# Mutating a minibinder against a DUF2155 protein

The target is a DUF2155 domain-containing protein from Rhodobacterales.

Target sequence: MKSTWHAGAAALLALGLASAAQAQDDVSIGTGAVLRGLDKINGDTLDVTIPSGSAAMIGKLSVTMWECRYPQGDAAADAFAFMTITEPAKAPDPIFSGWMVGSSPAINALDHFRYDVWVLSCTTD

Starting binder: QQRRLRRILQIRAAIRRGVRMVASVRRLRRNNGGRNREALEELERSAIETAIQDILRVIRRNQ

Modelled complex:
Amino acid sequence: MKSTWHAGAAALLALGLASAAQAQDDVSIGTGAVLRGLDKINGDTLDVTIPSGSAAMIGKLSVTMWECRYPQGDAAADAFAFMTITEPAKAPDPIFSGWMVGSSPAINALDHFRYDVWVLSCTTD
Amino acid sequence: QQRRLRRILQIRAAIRRGVRMVASVRRLRRNNGGRNREALEELERSAIETAIQDILRVIRRNQ
Repeated sequence: MKSTWHAGAAALLALGLASAAQAQDDVSIGTGAVLRGLDKINGDTLDVTIPSGSAAMIGKLSVTMWECRYPQGDAAADAFAFMTITEPAKAPDPIFSGWMVGSSPAINALDHFRYDVWVLSCTTD
Repeated sequence: QQRRLRRILQIRAAIRRGVRMVASVRRLRRNNGGRNREALEELERSAIETAIQDILRVIRRNQ
């Protein structure tokens, strides 16, 4: 009875750990993203690191970075970031909502007369 | 090591397919001289979404 209960408890703990390990299948999600902003009026650039779920200002734009995904095992190869962008001085509604591709930012670019914003990399710290 | 490289090349291939598809839709819009502007804008948004979902599917490997 006592050794059976200890074996059962150990098996449950092992199953719990195995379940947590299985939840990491093929998902390469960073802790945040490095974005680059360009002010097309004055030529200034700015690199901003934004943790997932956080927002930062790039010029007049408020950029909320929700999720950054990268190729498994190589965060330096590319980055795929989901973000929303607002211009709070003009309206609360997003002027951009979607995924950006670091190696090909033209696929889904912010359309703004002054600012360009795109993802450079995911953070993985 | 070789699995990681093969995966990177597969992801790059998906990105290239997405770039070509979006570029084709953008070329169609330019050649249409502004006719059907709203419908062609929606087609471009749909092409972008399709390209993104294809890329994300390849990154995940399985759904």

All structures and binding effects described here are computed predictions, not measurements.

## Variant 1

If I mutate binder arginine 4 to aspartate and isoleucine 52 to glutamate, does predicted binding go down?

Prediction: Yes, it drops. Neither this variant nor the starting design is placed reliably on the target, so contacts cannot explain why. The starting design remains the current lead.

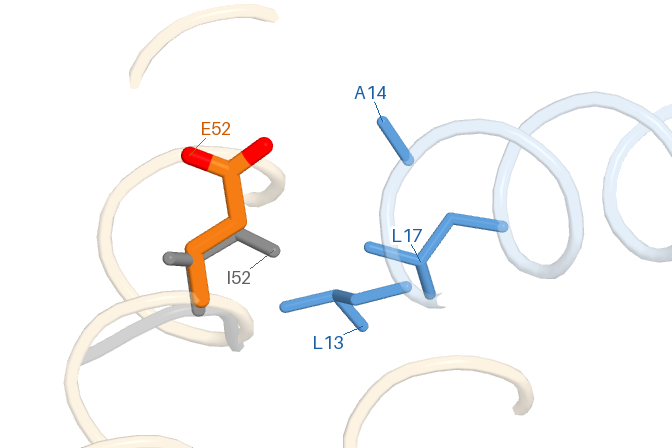
Isoleucine 52 to glutamate, with the old side chain gray, the new one orange, and target Leu13, Ala14 and Leu17 blue. Only one of the repeated predictions is pictured each time, with dashes for its possible hydrogen bonds; some don't hold up in repeat predictions, and the text doesn't count them.

## Variant 2

Compare a variant carrying isoleucine 11 to valine and arginine 60 to glutamate with the current lead: which is predicted to bind more tightly?

Prediction: The current lead. Trimming a first-helix side chain and reversing a second-helix charge leaves the binding position unresolved.

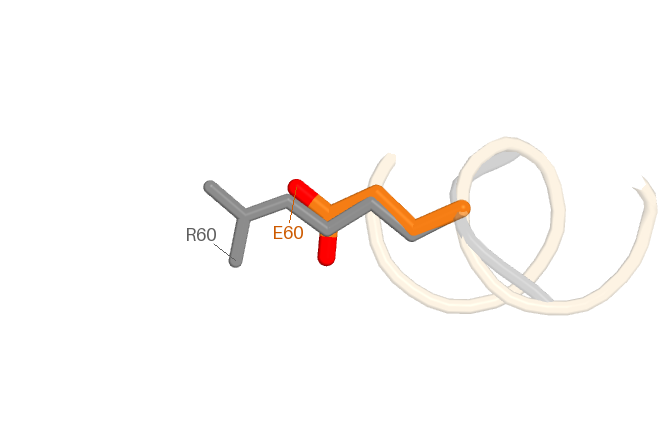
Arginine 60 to glutamate, with no target residue close enough to draw.

## Variant 3

Is complex formation favoured or disfavoured by mutating isoleucine 48 to tyrosine?

Prediction: Disfavoured. An aromatic ring here on the second helix yields no dependable interface to interpret.

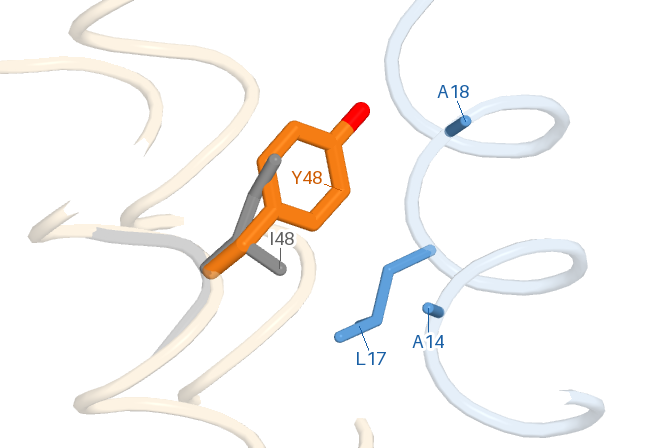
Isoleucine 48 to tyrosine, with target Ala14, Leu17 and Ala18.

## Variant 4

If I mutate arginine 26 to methionine, isoleucine 55 to methionine and arginine 61 to tyrosine, does modelled binding fall?

Prediction: Yes, it falls. The binder loses positive charge from both helices, and its placement stays uncertain.

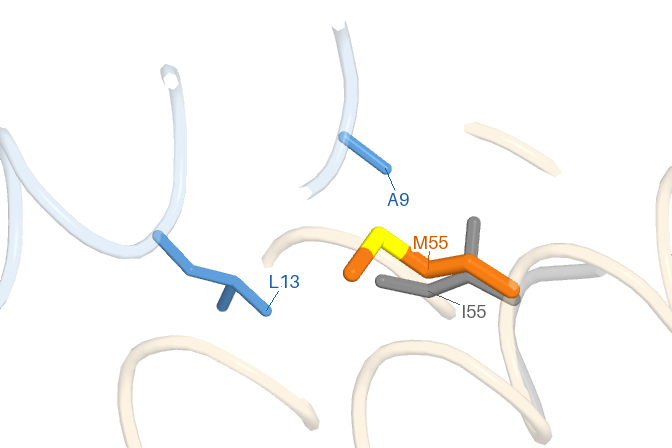
Isoleucine 55 to methionine, with target Ala9 and Leu13.

## Variant 5

Which is expected to bind more tightly, the isoleucine 15 to phenylalanine variant or the current lead?

Prediction: The current lead. The first helix gains hydrophobic bulk, but no trustworthy contacts account for the loss.

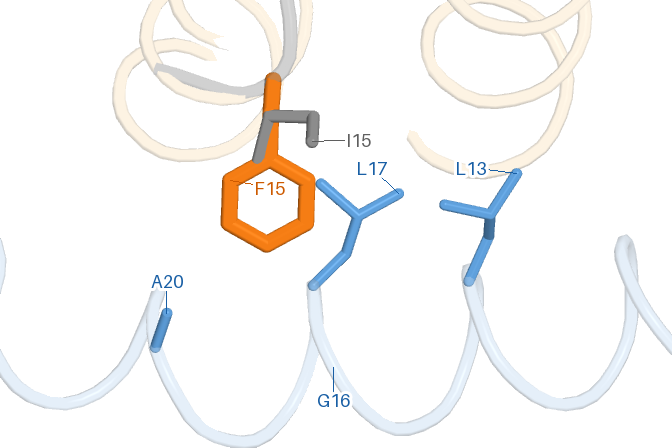
Isoleucine 15 to phenylalanine, with target Leu13, Gly16, Leu17 and Ala20.

## Variant 6

Do arginine 26 to lysine and arginine 60 to asparagine together favour or disfavour complex formation?

Prediction: They disfavour it. One mutation keeps a positive charge and the other removes one, with the docking still undetermined.

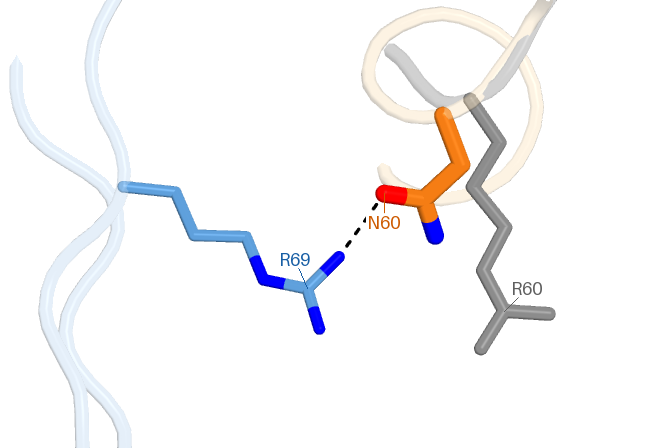
Arginine 60 to asparagine, with target Arg69.

## Variant 7

If I mutate isoleucine 8 to asparagine and arginine 61 to glutamate, does computed binding weaken?

Prediction: Yes, it weakens. A small polar residue on the first helix and an acid on the second produce no convincing fit.

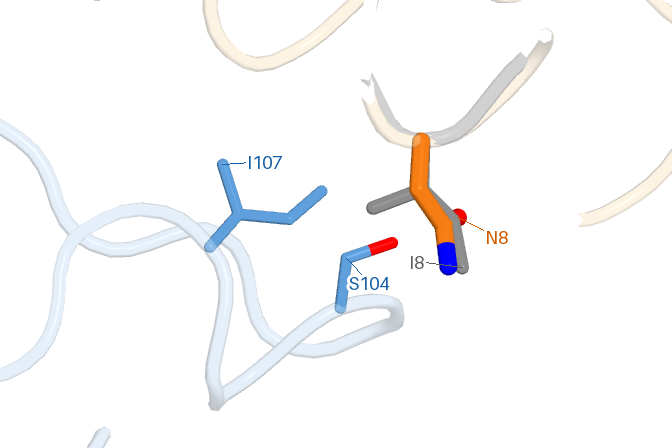
Isoleucine 8 to asparagine, with target Ser104 and Ile107.

## Variant 8

Which is predicted to bind more tightly, the current lead or a variant with arginine 26 to methionine and arginine 61 to glutamate?

Prediction: The current lead, still the starting design. This pairing also lacks a reliable interface, leaving the cause unclear.

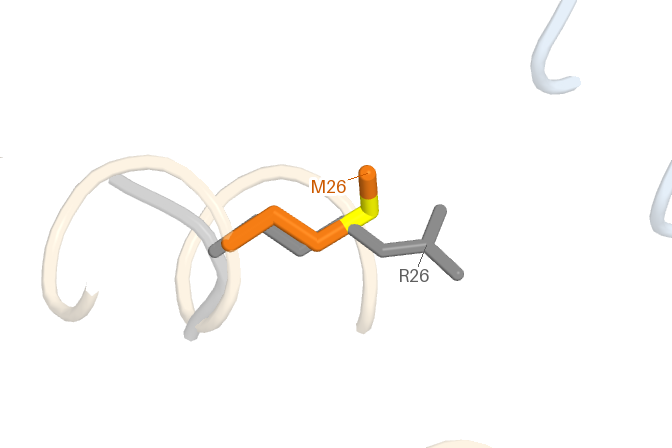
Arginine 26 to methionine, with no target residue close enough to draw.

## Variant 9

Is complex formation favoured or disfavoured by isoleucine 8 to arginine plus serine 46 to arginine?

Prediction: Favoured, and this variant becomes the current lead. The previously unsettled binder now takes a defined position. Its Arg8, on the first helix, forms a salt bridge with Asp74 in a target loop, while its Arg46 makes no lasting contact. Charge pairing plausibly anchors the complex, although neither mutation is tested alone.

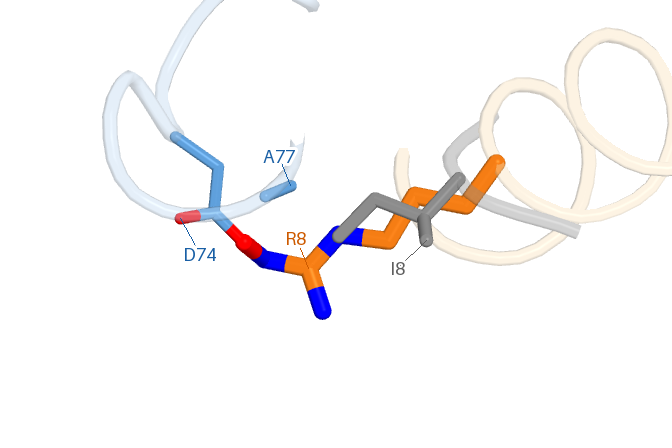
Isoleucine 8 to arginine, with target Asp74 and Ala77.

## Variant 10

If I mutate arginine 7 to glutamine, leucine 56 to phenylalanine and asparagine 62 to proline, does predicted binding go down?

Prediction: No, it holds about steady, and the current lead stays. Binder position 7 trades a hydrogen bond to the target's Gln72 backbone for one to its Asp26. Binder Phe56 keeps leucine's contact with target Trp99 and adds Arg69 and Phe80, while binder Pro62 newly meets target Ala23. However, the binder shifts and its Arg26 loses a hydrogen bond to the target's Ile107 backbone, so gains and losses may cancel.

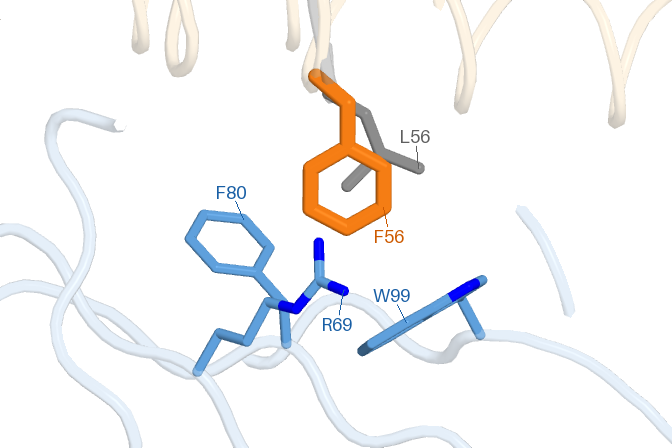
Leucine 56 to phenylalanine, with target Arg69, Phe80 and Trp99.

## Variant 11

Compare arginine 7 to tyrosine plus alanine 51 to isoleucine with the current lead: which has the tighter modelled binding?

Prediction: The current lead, by far. In the lead, Arg7 hydrogen-bonds to the target's Gln72 backbone and Ala51 just grazes target Ile107, whereas the variant no longer docks reliably. Isoleucine may crowd a space suited to alanine, but the tyrosine could also be responsible.

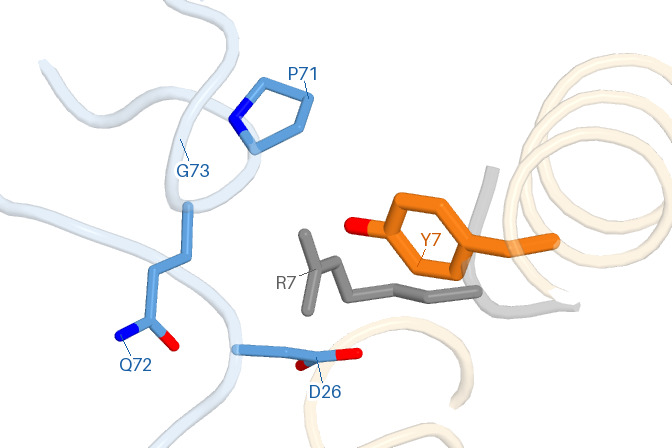
Arginine 7 to tyrosine, with target Asp26, Pro71, Gln72 and Gly73.

## Variant 12

Is complex formation favoured or disfavoured by isoleucine 15 to arginine, valine 19 to leucine and isoleucine 48 to leucine?

Prediction: Strongly disfavoured, and the placement becomes uncertain. In the current lead, Ile15 rests on target strand residues Phe80 and Val101, Val19 on target Ile107, and Ile48 on target Asn108. Forcing a charge into the hydrophobic patch under position 15 is the likeliest problem, though the leucines may contribute.

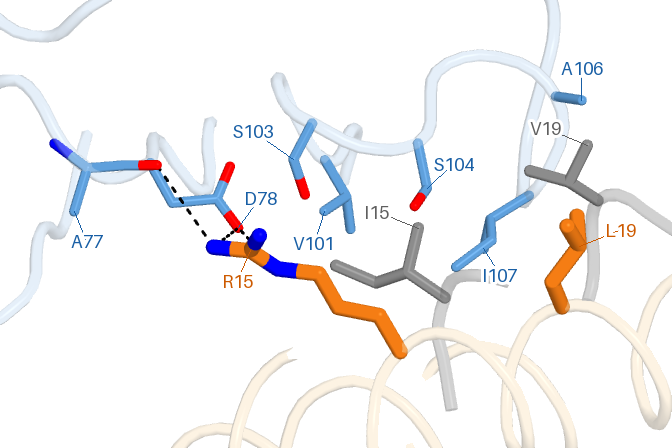
Isoleucine 15 to arginine and valine 19 to leucine, with target residues including Asp78, Val101, Ser104 and Ile107.

## Variant 13

If I mutate arginine 7 to lysine and leucine 56 to glutamate, does expected binding drop?

Prediction: Yes, sharply. The current lead sets Arg7 against target Gln72 and Leu56 against target Trp99, but the variant has no well-defined fit. Lysine preserves the charge at position 7, so suspicion falls mainly on glutamate, a poor partner for a hydrophobic ring face.

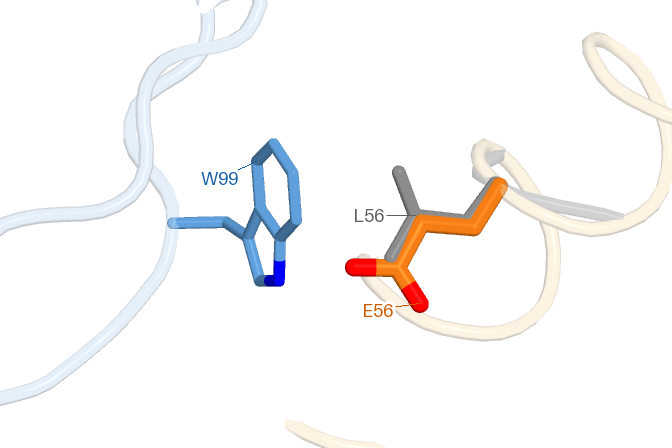
Leucine 56 to glutamate, with target Trp99.

## Variant 14

Which is predicted to bind more tightly, the current lead or a variant with arginine 7 to glutamine and arginine 60 to glutamate?

Prediction: The variant, by a wide margin, and it becomes the current lead. The binder shifts, and its Gln7 gives up arginine's bond to target Gln72 without finding a steady partner. Binder position 60, previously without a stable contact, now brushes target Arg69.

Reversing the charge near that arginine may relieve repulsion, but neither mutation is isolated. Context appears to matter, since Glu60 in variant 2 and Gln7 in variant 10 accompany no gain.

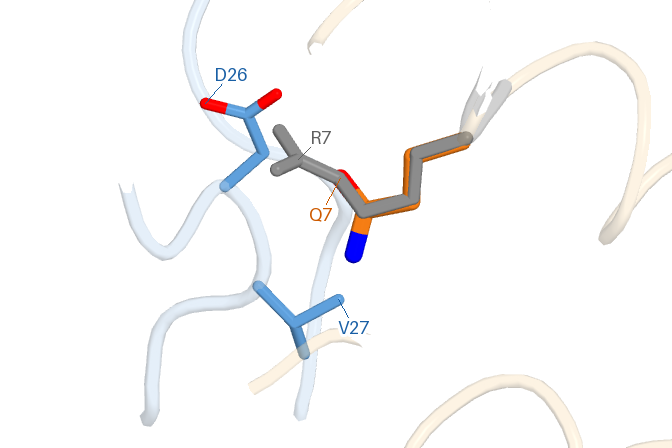
Arginine 7 to glutamine, with target Asp26 and Val27.

## Variant 15

Does valine 19 to glutamate favour or disfavour complex formation?

Prediction: It favours it, and the mutation joins the current lead. On the binder's first helix, Glu19 retains valine's packing against target Ile107 and also meets target Ser104, with a hydrogen bond. Glutamate probably suits this mixed surface because its carbon stem covers the isoleucine while its carboxylate reaches the polar loop residue.

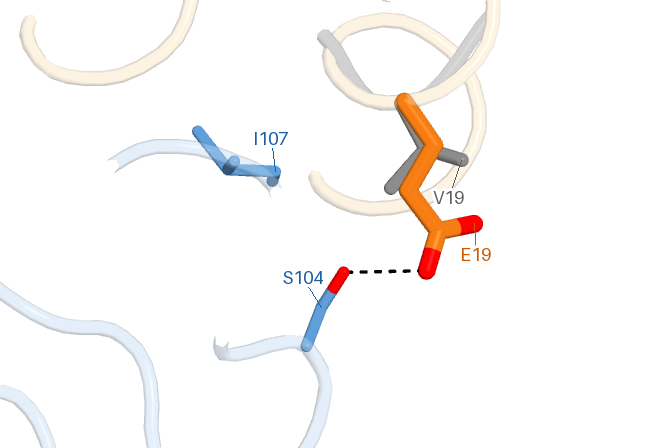
Valine 19 to glutamate, with target Ser104 and Ile107.

## Variant 16

If I mutate arginine 8 to tyrosine, valine 22 to phenylalanine and glutamine 63 to tyrosine, does computed binding go down?

Prediction: Yes, steeply, and the docking becomes unreliable. In the current lead, Arg8 pairs with target Asp74, Val22 lightly meets target Ile107, and Gln63 lies against target Asp26 and Val27. Tyrosine cannot keep the salt bridge and phenylalanine may be too bulky, but the three effects cannot be separated.

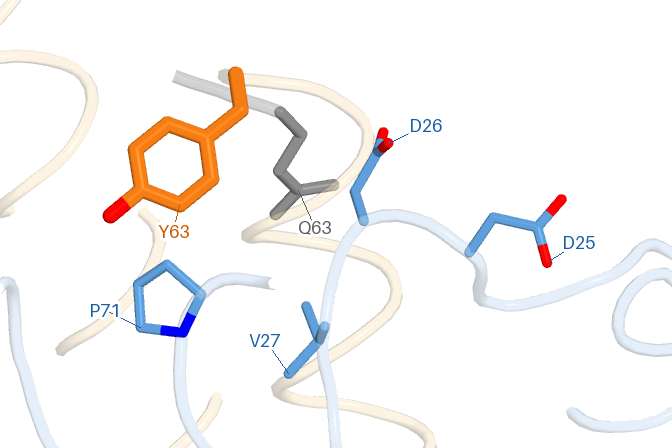
Glutamine 63 to tyrosine, with target Asp25, Asp26, Val27 and Pro71.

## Variant 17

Compare the current lead with a variant carrying glutamate 49 to aspartate, threonine 50 to leucine and isoleucine 59 to leucine: which is expected to bind more tightly?

Prediction: The variant, which becomes the current lead. Binder Leu59 keeps isoleucine's contact with target Phe80 and also reaches Arg69, although binder Gln63 leaves target Asp26 and Val27. Leucine's different branching may fit these strand residues better. Binder positions 49 and 50 have no consistent target contact before or after, but could act through the second helix's stability.

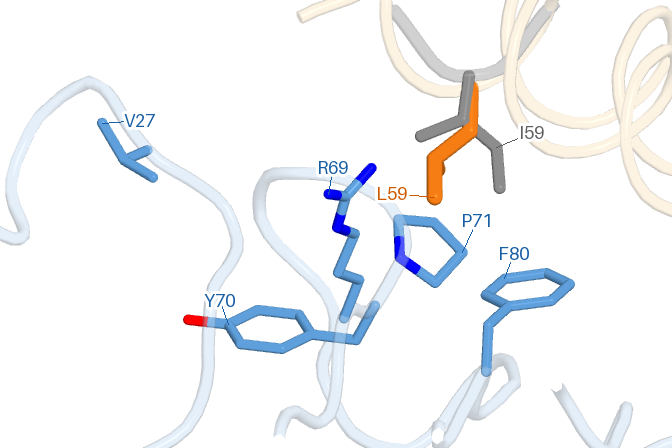
Isoleucine 59 to leucine, with target residues including Arg69, Pro71 and Phe80.

## Variant 18

Is complex formation favoured or disfavoured by arginine 8 to methionine, isoleucine 11 to threonine and isoleucine 48 to valine?

Prediction: Disfavoured. Binder Met8 loses the salt bridge to target Asp74, and binder Thr11 exchanges packing against target Pro71 for a glancing contact with Phe80. Binder Val48 still meets target Asn108, but binder Leu59 slips off target Arg69. Lost charge pairing and looser packing probably both contribute.

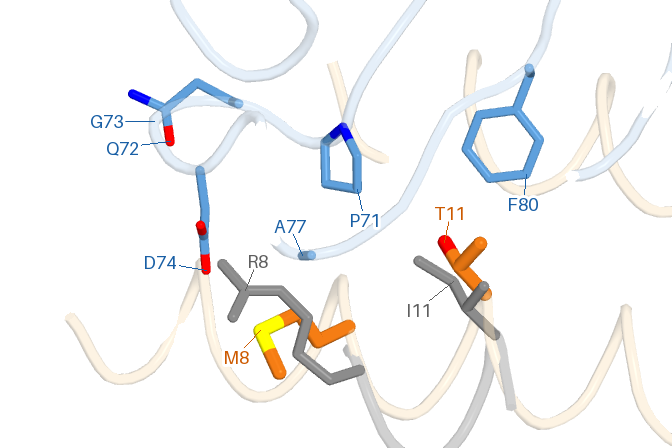
Arginine 8 to methionine and isoleucine 11 to threonine, with target residues including Pro71, Asp74 and Phe80.

## Variant 19

If I mutate glutamate 60 to glycine, does predicted binding fall?

Prediction: No, it stays about level, and the current lead is kept. Binder Glu60 by now forms a salt bridge with target Arg69, which glycine loses, so the bridge appears dispensable. Any benefit at this position in variant 14 may owe more to removing arginine than to adding an acid.

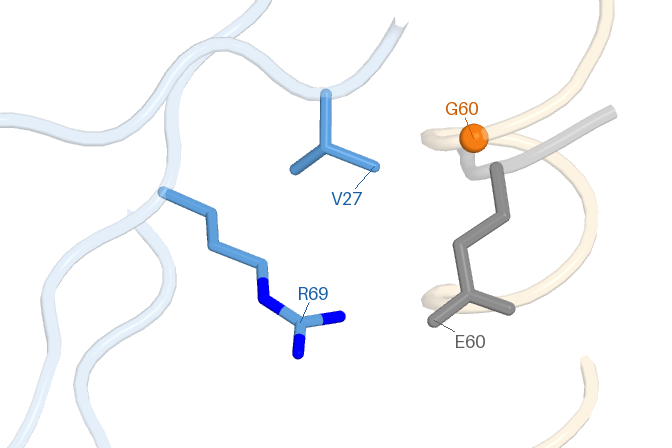
Glutamate 60 to glycine, with target Val27 and Arg69.

## What the target wants

The best design is variant 17, predicted to bind far better than the start: QQRRLRQRLQIRAAIRRGERMVASVRRLRRNNGGRNREALEELERRAIDLAIQDILRVLERNQ

It carries forward Gln7, Arg8, Glu19, Arg46, Asp49, Leu50, Leu59 and Glu60.

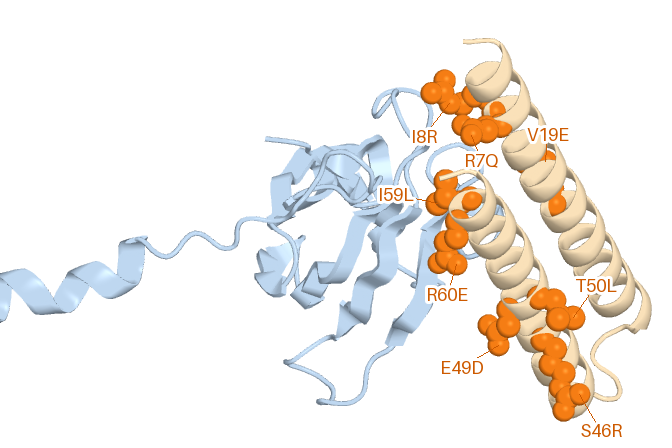
The final complex, with the target pale blue, the binder pale orange and side chains that differ from the start as orange spheres.

The predictions favour an aliphatic core spanning both binder helices. Binder Ile15, Ile55 and Leu59 cover target Phe80, with Ile15 also reaching target Val101 and Leu59 target Arg69. Binder Ile52 and Leu56 cover target Trp99, while binder Ile11 and Ile48 meet target Pro71 and Asn108, respectively.

Around that core, they favour long polar binder side chains: Arg8 for target Asp74, Glu19 for target Ser104, and Arg26 for the target backbone at Ala106 and Ile107. Only Glu19 has its benefit isolated by a single mutation. At binder position 60, glutamate and glycine perform similarly.

The combined mutations suggest, less firmly, what to avoid on the binder: charges at 15 and 56, bulky residues at 22 and 51 beside target Ile107, loss of Arg8, and a positive charge at 60 near target Arg69.